# A minibinder at the helical face of an Hpt domain

A phenylalanine sits among leucine, isoleucine and methionine side chains on the surface of our target, an Hpt domain-containing protein from Pseudarthrobacter. Charged residues border this patch, and a 68-residue minibinder lays two helices across the site. All structures and binding effects here are model predictions, so experiments could tell a different story.

Target sequence: MKEMHALGHPLLESTVLDRLRDGDDNDSDIWRLFIRNYIGLLPRRIERVRLCLTSADFEGAMDSVLSLRSSSEMVGAERLAALTGHLQAALRTASEHDVTTALPGMARAHLDDLSRCAIQTKNRLLQVLS

Starting binder: DDELEKLLNIIQDIFSHSYARKIEKARKSSGDDSDEEVKKLINKMEKAQLKAIRIIKKIAKLLKKKKD

Predicted starting complex, target first:
Amino acid sequence: MKEMHALGHPLLESTVLDRLRDGDDNDSDIWRLFIRNYIGLLPRRIERVRLCLTSADFEGAMDSVLSLRSSSEMVGAERLAALTGHLQAALRTASEHDVTTALPGMARAHLDDLSRCAIQTKNRLLQVLS
Amino acid sequence: DDELEKLLNIIQDIFSHSYARKIEKARKSSGDDSDEEVKKLINKMEKAQLKAIRIIKKIAKLLKKKKD
Repeated sequence: MKEMHALGHPLLESTVLDRLRDGDDNDSDIWRLFIRNYIGLLPRRIERVRLCLTSADFEGAMDSVLSLRSSSEMVGAERLAALTGHLQAALRTASEHDVTTALPGMARAHLDDLSRCAIQTKNRLLQVLS
Repeated sequence: DDELEKLLNIIQDIFSHSYARKIEKARKSSGDDSDEEVKKLINKMEKAQLKAIRIIKKIAKLLKKKKD
């Protein structure tokens, strides 16, 4: 599987996934529900980032980006978390400048990479669930 | 079924919002995205979510049993 070379991060971090499977009980349904729920929420989380950026809603954009980053980290979606972290850094810089012009530009700059990585992440996690 | 899935979605949204700010604060303090303390915090919050899912699943099972 090709890495997204610019980031140097694996699509999935195997140690996180191994830890999830090794949980504190024998009910394999718990970690499967956790991952399945993440997959199900992923399109909504991406769409919320898009809407907040294109409407120049800084607080909503920051909240949605932080939520996408943290949820990705918790399932081991390392590359998506890293891409989201780059967007988060861009938002921090924009908060010191003109937000209404900067945020829609960030949507154009970041969302294609995020969306593509999210699809790749979903497909890999579906393989983990099978 | 649909009700369990909706409840899990709400809980996971709340957990993501609640924990995202704590993780970001820890990350700023360390200055390193891969800091070991940040990774420990993420692991702790992940475990908390798994515990919440287990509790919700148990509650859903009990409610289904009463309905039957």

Each variant is built on the running best, initially the starting binder, and compared with it. Only improvements carry forward.

## The second helix near target R19 and F34

On the binder's second helix, N43 hydrogen-bonds to target R19, E46 pairs with R19 and lies against L20, F34 and M74, and R54 pairs with D25 and touches I30. Would N to K at position 43, E to K at position 46 and R to K at position 54 be a predicted gain or loss?

Result: A large predicted loss, with no reliable placement of the binder. Two lysines near R19 may repel it, but no single replacement can be blamed.

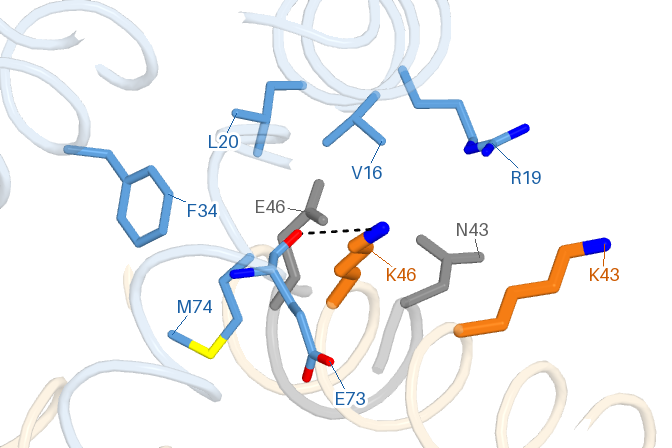
E to K at position 46 and N to K at position 43 near target R19 and F34, with old side chains gray, new ones orange and target residues blue. The close-ups each come from a single predicted structure, whose polar contacts are dashed; the text goes by what most predictions agree on, which may be fewer bonds.

Binder Q49, on the same helix, rests against target F34. Is Q to V at position 49 a predicted improvement over the running best?

Result: No, it is predicted to be a step backward. Valine still touches F34, while binder D13 loses its salt bridge to target R44. Valine's modest helix propensity may matter, but the contacts give no clear explanation.

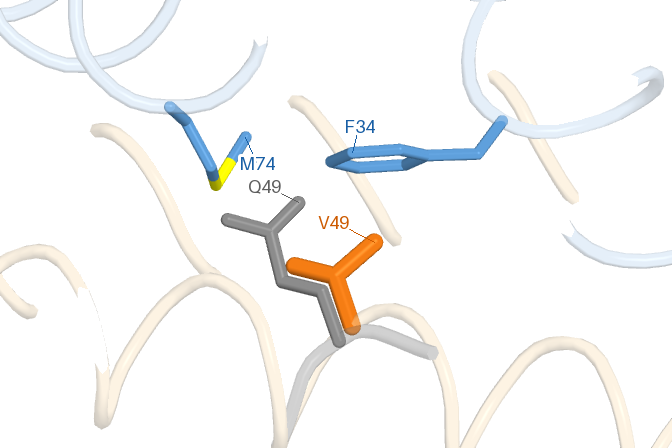
Q to V at position 49, beside target F34 and M74.

## Contacts along both helices

On the first helix, binder D13 pairs with target R44 and R45, while E24 touches L66, hydrogen-bonds to Q88 and pairs with R92. Binder R54 holds target D25. Do D to N at position 13, E to R at position 24 and R to F at position 54 damage the modelled interface?

Result: Yes, predicted binding suffers badly, and the binder's position becomes uncertain. Each replacement removes or reverses a paired charge, so any could contribute.

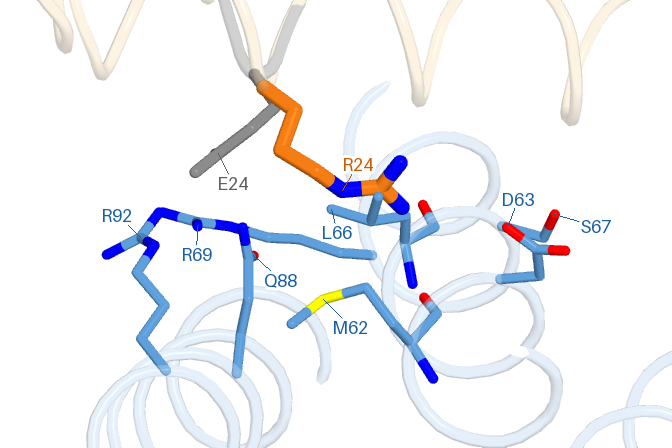
E to R at position 24, near target L66, Q88 and R92.

Binder I11, in the first helix, makes no lasting contact with the target. Does I to V at position 11 improve predicted binding?

Result: No, the prediction is roughly neutral. Valine also stays clear of the target, which probably explains the tolerance. Binder D13 loses its bridge to target R44 here too, apparently at little cost.

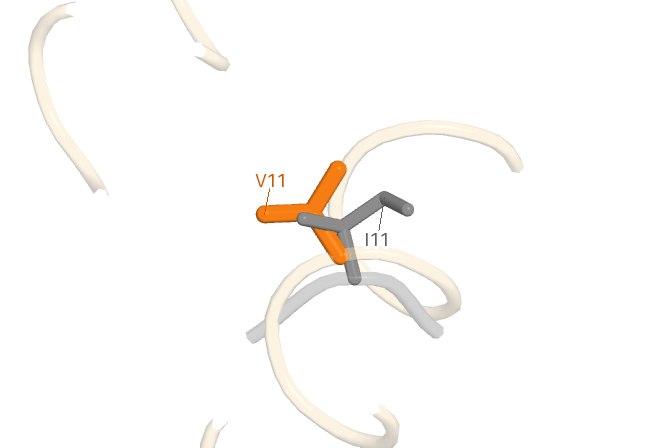
I to V at position 11, with no target residue close enough to draw.

The binder's loop residue D33 pairs with target R69. Binder E46 pairs with target R19 and shares L20 and F34 with binder L50, which also touches I30. What happens to predicted affinity with D to N at position 33, E to Y at position 46 and L to V at position 50?

Result: Predicted affinity holds steady. Both salt bridges vanish and V50 keeps only I30, but Y46 still lies against L20, F34 and M74. Its ring may offset the losses, or those bridges may contribute little.

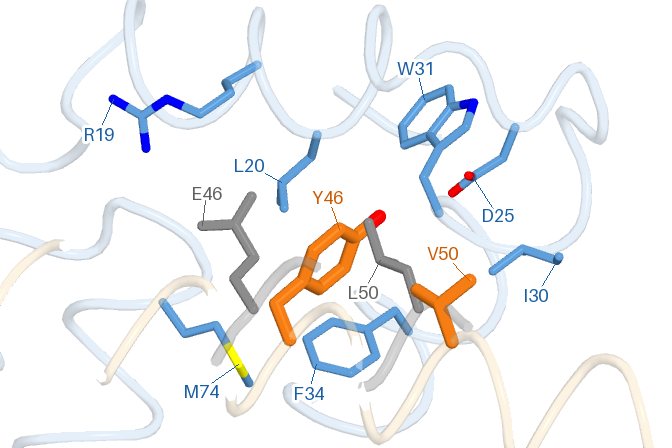
E to Y at position 46 and L to V at position 50, near target L20, I30, F34 and M74.

Binder L8 touches target L33 from the first helix, while L50 and R54 meet target I30 from the second. Are L to F at position 8, L to S at position 50 and R to A at position 54 expected to enhance or reduce affinity?

Result: They are expected to reduce it sharply, and no dependable complex emerges. Serine may leave the hydrophobic patch poorly covered, alanine cannot pair with D25, and phenylalanine may crowd L33.

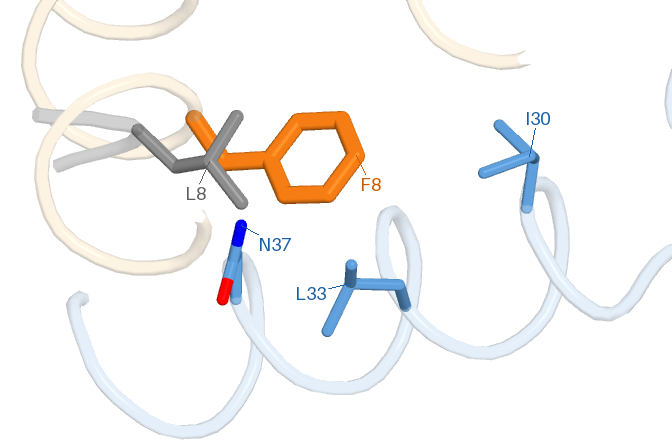
L to F at position 8, near target I30, L33 and N37.

## The side facing target D63, R69 and E73

Binder R27, late in the first helix, lies against target R69 despite their like charges and forms a salt bridge with E73. Would R to K at position 27 be a predicted gain or loss?

Result: A large predicted loss, leaving the binder without a convincing position. Lysine keeps the charge, so charge alone seems insufficient. Arginine's flat guanidinium group can stack on another arginine while hydrogen-bonding to a carboxylate, which may be what this spot needs.

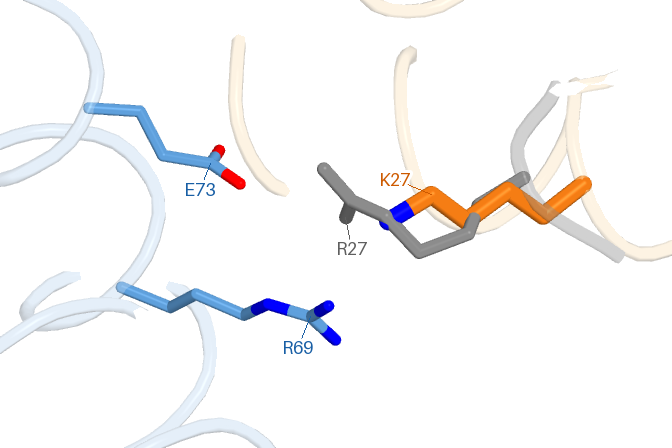
R to K at position 27, beside target R69 and E73.

Besides R27, consider the binder's second helix, where K51 has no regular target partner and I53 touches target I30, L33 and F34. Is the variant with R to F at position 27, K to D at position 51 and I to L at position 53 a predicted improvement?

Result: No, it is a long step backward in the prediction, with no trustworthy pose. Losing R27 could suffice, so we learn little about the other two.

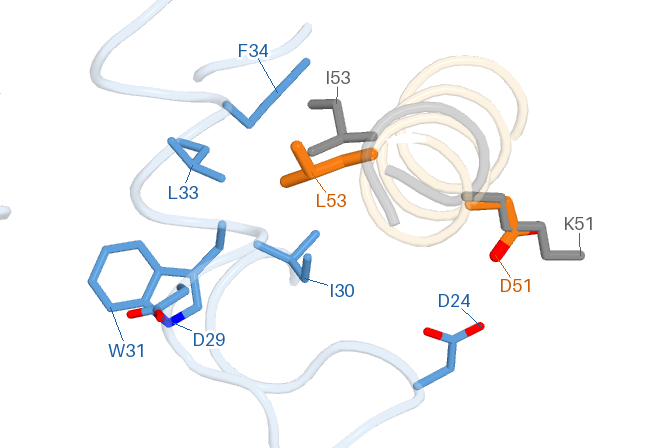
I to L at position 53 and K to D at position 51, near target I30, L33 and F34.

Binder R21, in the first helix, pairs with target D63 and shares L66 with binder E24, the partner of Q88 and R92. Binder K51 has no partner. Do R to Y at position 21, E to N at position 24 and K to E at position 51 damage the modelled interface?

Result: Yes, predicted binding suffers severely, and the complex is poorly defined. Removing neighboring salt bridges together is a plausible cause.

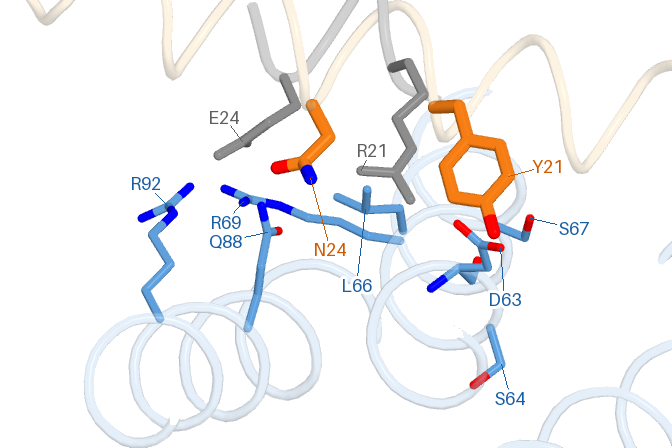
E to N at position 24 and R to Y at position 21, near target D63, L66 and R92.

Return to binder R27, against target R69 and E73. Does R to Y at position 27 improve predicted binding?

Result: No, it makes predicted binding much worse, with no settled placement. A ring could lie against R69 but cannot form a salt bridge with E73. Taken with lysine, this suggests that both shape and charge count.

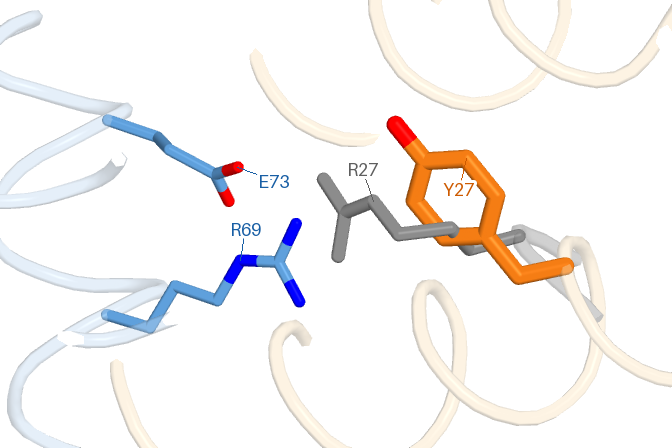
R to Y at position 27, beside target R69 and E73.

Now take binder R21 alone, with its contacts to target D63 and L66. What happens to predicted affinity with R to A at position 21?

Result: Predicted affinity falls. Alanine reaches neither partner, the likely cost, and a new bridge from binder E5 to target R36 does not make up for it.

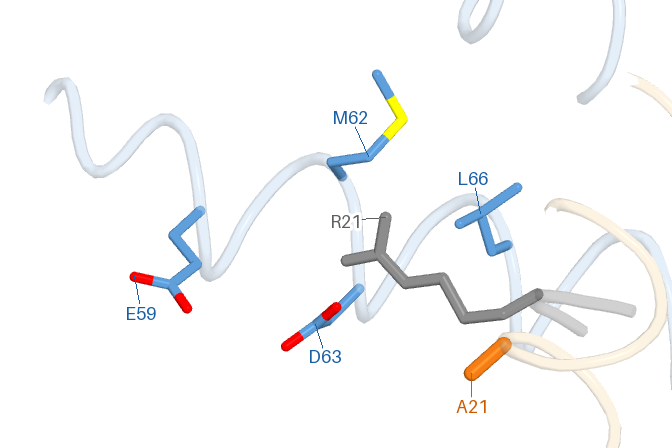
R to A at position 21, near target D63 and L66.

## The middle of the site, around target S70 and M74

Binder H17 and R21 both contact target D63 from the first helix, while binder E46 pairs with target R19 over the hydrophobic patch. Are H to R at position 17, R to K at position 21 and E to R at position 46 expected to enhance or reduce affinity?

Result: They are expected to enhance it, and this variant becomes the running best. R46 keeps the packing on L20, F34 and M74 and hydrogen-bonds to the backbone of E73 and M74, despite lying near R19. R17 sits near target R48, another like charge, and K21 has no steady partner. The backbone bonds may outweigh these drawbacks, though no replacement is isolated.

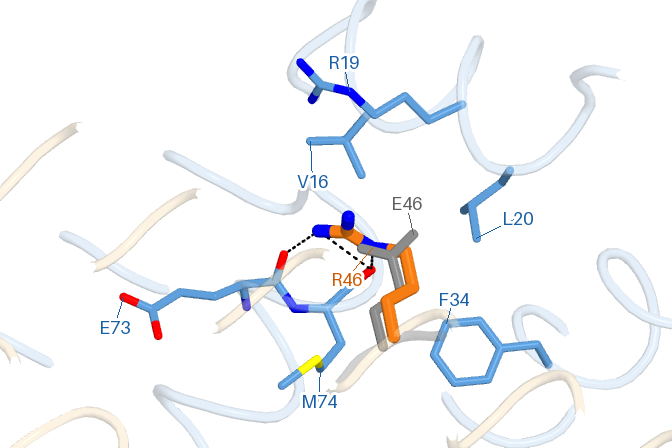
E to R at position 46, among target R19, L20, F34, E73 and M74.

Binder R46 now reaches the target's backbone, Q49 touches target F34, and E24 holds Q88 and R92. Would E to P at position 24, R to Q at position 46 and Q to E at position 49 be a predicted gain or loss?

Result: A heavy predicted loss, without a credible pose. Proline may distort the first helix, glutamine may fall short of the backbone, and glutamate puts charge beside F34.

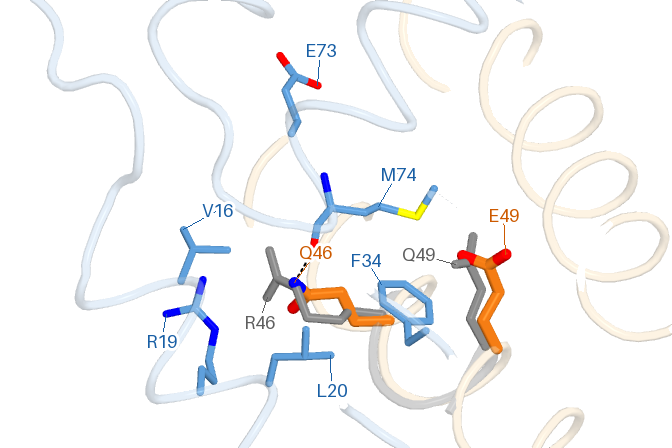
R to Q at position 46 and Q to E at position 49, near target F34 and M74.

Binder S16, midway along the first helix, hydrogen-bonds to target R45 and makes a backbone hydrogen bond with S70. Is S to Q at position 16 a predicted improvement?

Result: Yes, a large predicted improvement, and it becomes the running best. Q16 nestles against R45, S67 and S71 and hydrogen-bonds to S70. The longer side chain probably fills a polar hollow that serine leaves open.

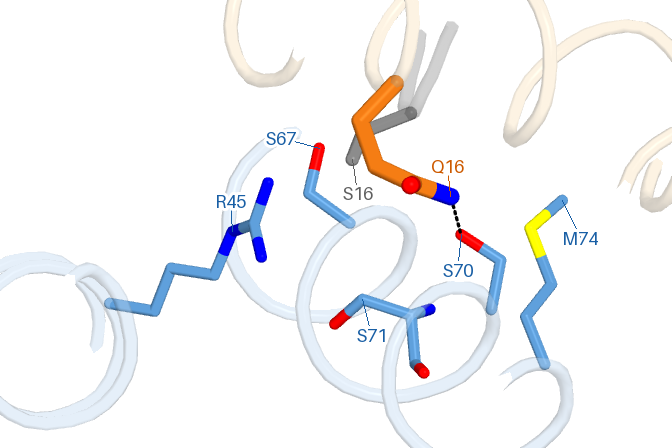
S to Q at position 16, among target R45, S67, S70 and S71.

With binder Q16 seated among those target serines and R45, does Q to T at position 16 damage the modelled interface?

Result: Yes, predicted binding suffers greatly. Threonine hydrogen-bonds to R45 and touches S67 but misses S70 and S71, and binder E5 and L8 let go of target L33. Like serine, it seems too short.

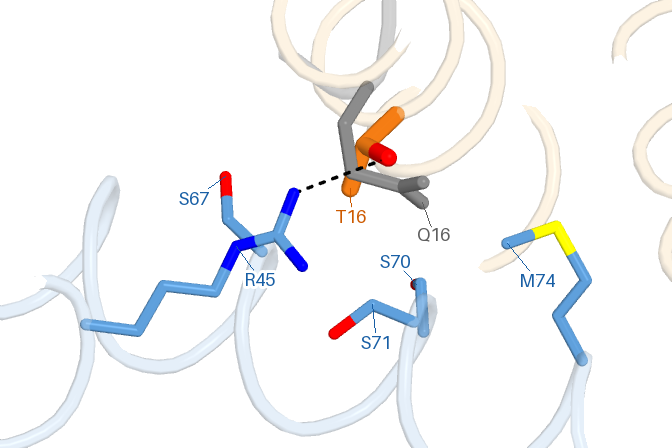
Q to T at position 16, among target R45, S67, S70 and S71.

## The flanks of the interface

In the first helix, binder N9 contacts target N37 and L41, A20 touches L66, and E24 pairs with R92. Do N to H at position 9, A to V at position 20 and E to R at position 24 improve predicted binding?

Result: No, predicted binding is much worse, and the placement is unreliable. Valine may crowd L66 and arginine may repel R92, but the effects are entangled.

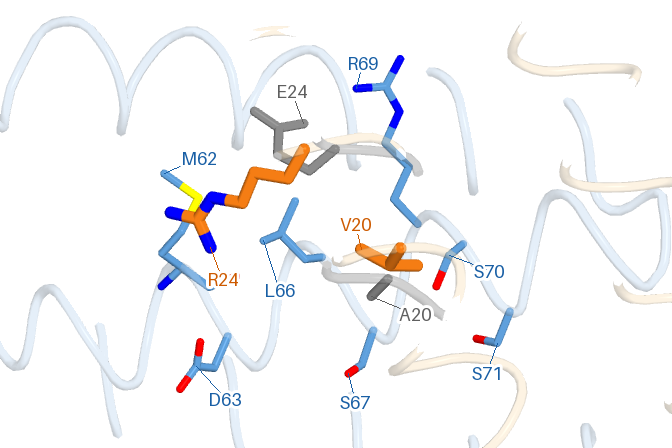
E to R at position 24 and A to V at position 20, near target L66, S67 and R69.

In the running best, binder R17 now pairs with target D63, N9 meets N37 and L41, and L50 covers L20, I30 and F34. What happens to predicted affinity with N to E at position 9, R to N at position 17 and L to V at position 50?

Result: Predicted affinity falls steeply, and the binder shifts. E9 only grazes N37, N17 has no partner, V50 moves toward R19, and Q16 loses R45 and S67. Valine was tolerated in an earlier combination, so suspicion leans toward the other two.

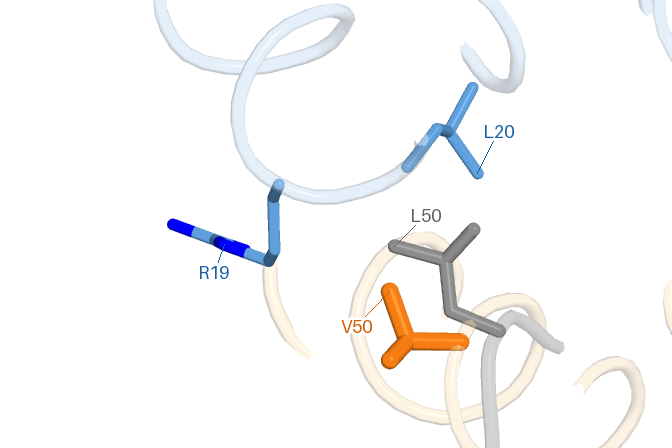
L to V at position 50, beside target R19 and L20.

Binder E24 still contacts target L66, Q88 and R92. Is E to R at position 24, by itself, expected to enhance or reduce affinity?

Result: It is expected to reduce it drastically, with no well-defined complex. Attraction to R92 likely becomes repulsion, which could also account for both earlier variants carrying this replacement.

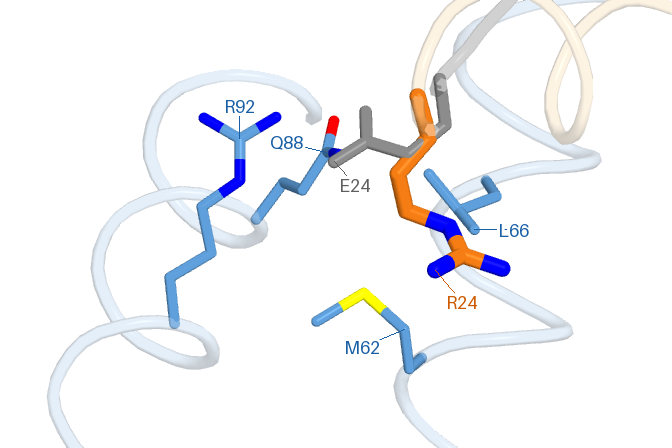
E to R at position 24, near target M62, L66, Q88 and R92.

Binder I42, in the second helix, rests on target E73 and M74. Would I to R at position 42 be a predicted gain or loss?

Result: A large predicted loss. Arginine merely brushes E73, forms no salt bridge and gives up M74. Hydrophobic packing appears more valuable here than opposite charge.

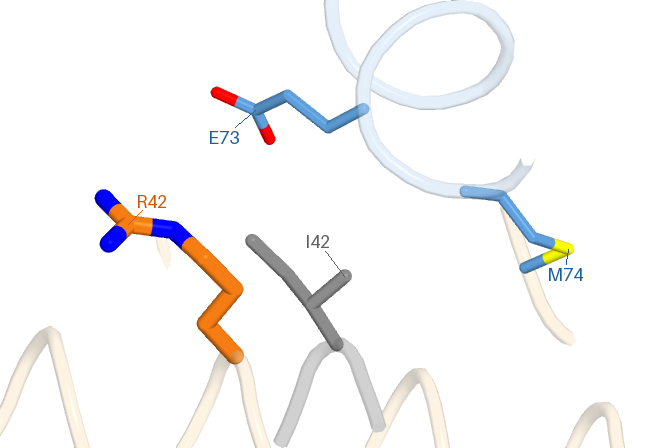
I to R at position 42, beside target E73 and M74.

## What this target wants

The overall best carries S to Q at position 16, H to R at position 17, R to K at position 21 and E to R at position 46. It has a confidently modelled interface and is predicted to bind far better than the start.

Final binder: DDELEKLLNIIQDIFQRSYAKKIEKARKSSGDDSDEEVKKLINKMRKAQLKAIRIIKKIAKLLKKKKD

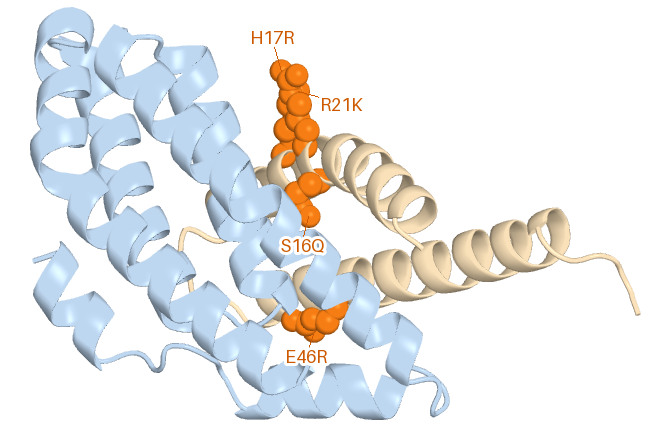
The final complex, with the target pale blue, the binder pale orange and side chains that differ from the start as orange spheres.

The predictions most clearly favor glutamine at binder position 16, reaching the target's serines; an acid at 24, facing R92; arginine at 27, against R69 and E73; and a hydrophobic side chain at 42, on M74. With less direct evidence, they favor arginine at 17 for D63, a long side chain such as arginine at 46 across L20, F34 and M74, and hydrophobic residues at 50 and 53 over I30 and F34.

They disfavor short side chains at 16, positive charge at 24, lysine or aromatic rings at 27, arginine at 42 and valine at 49. Alanine at 21 is also costly in the starting design. Above all, they favor side chains that fit in length and shape as well as charge.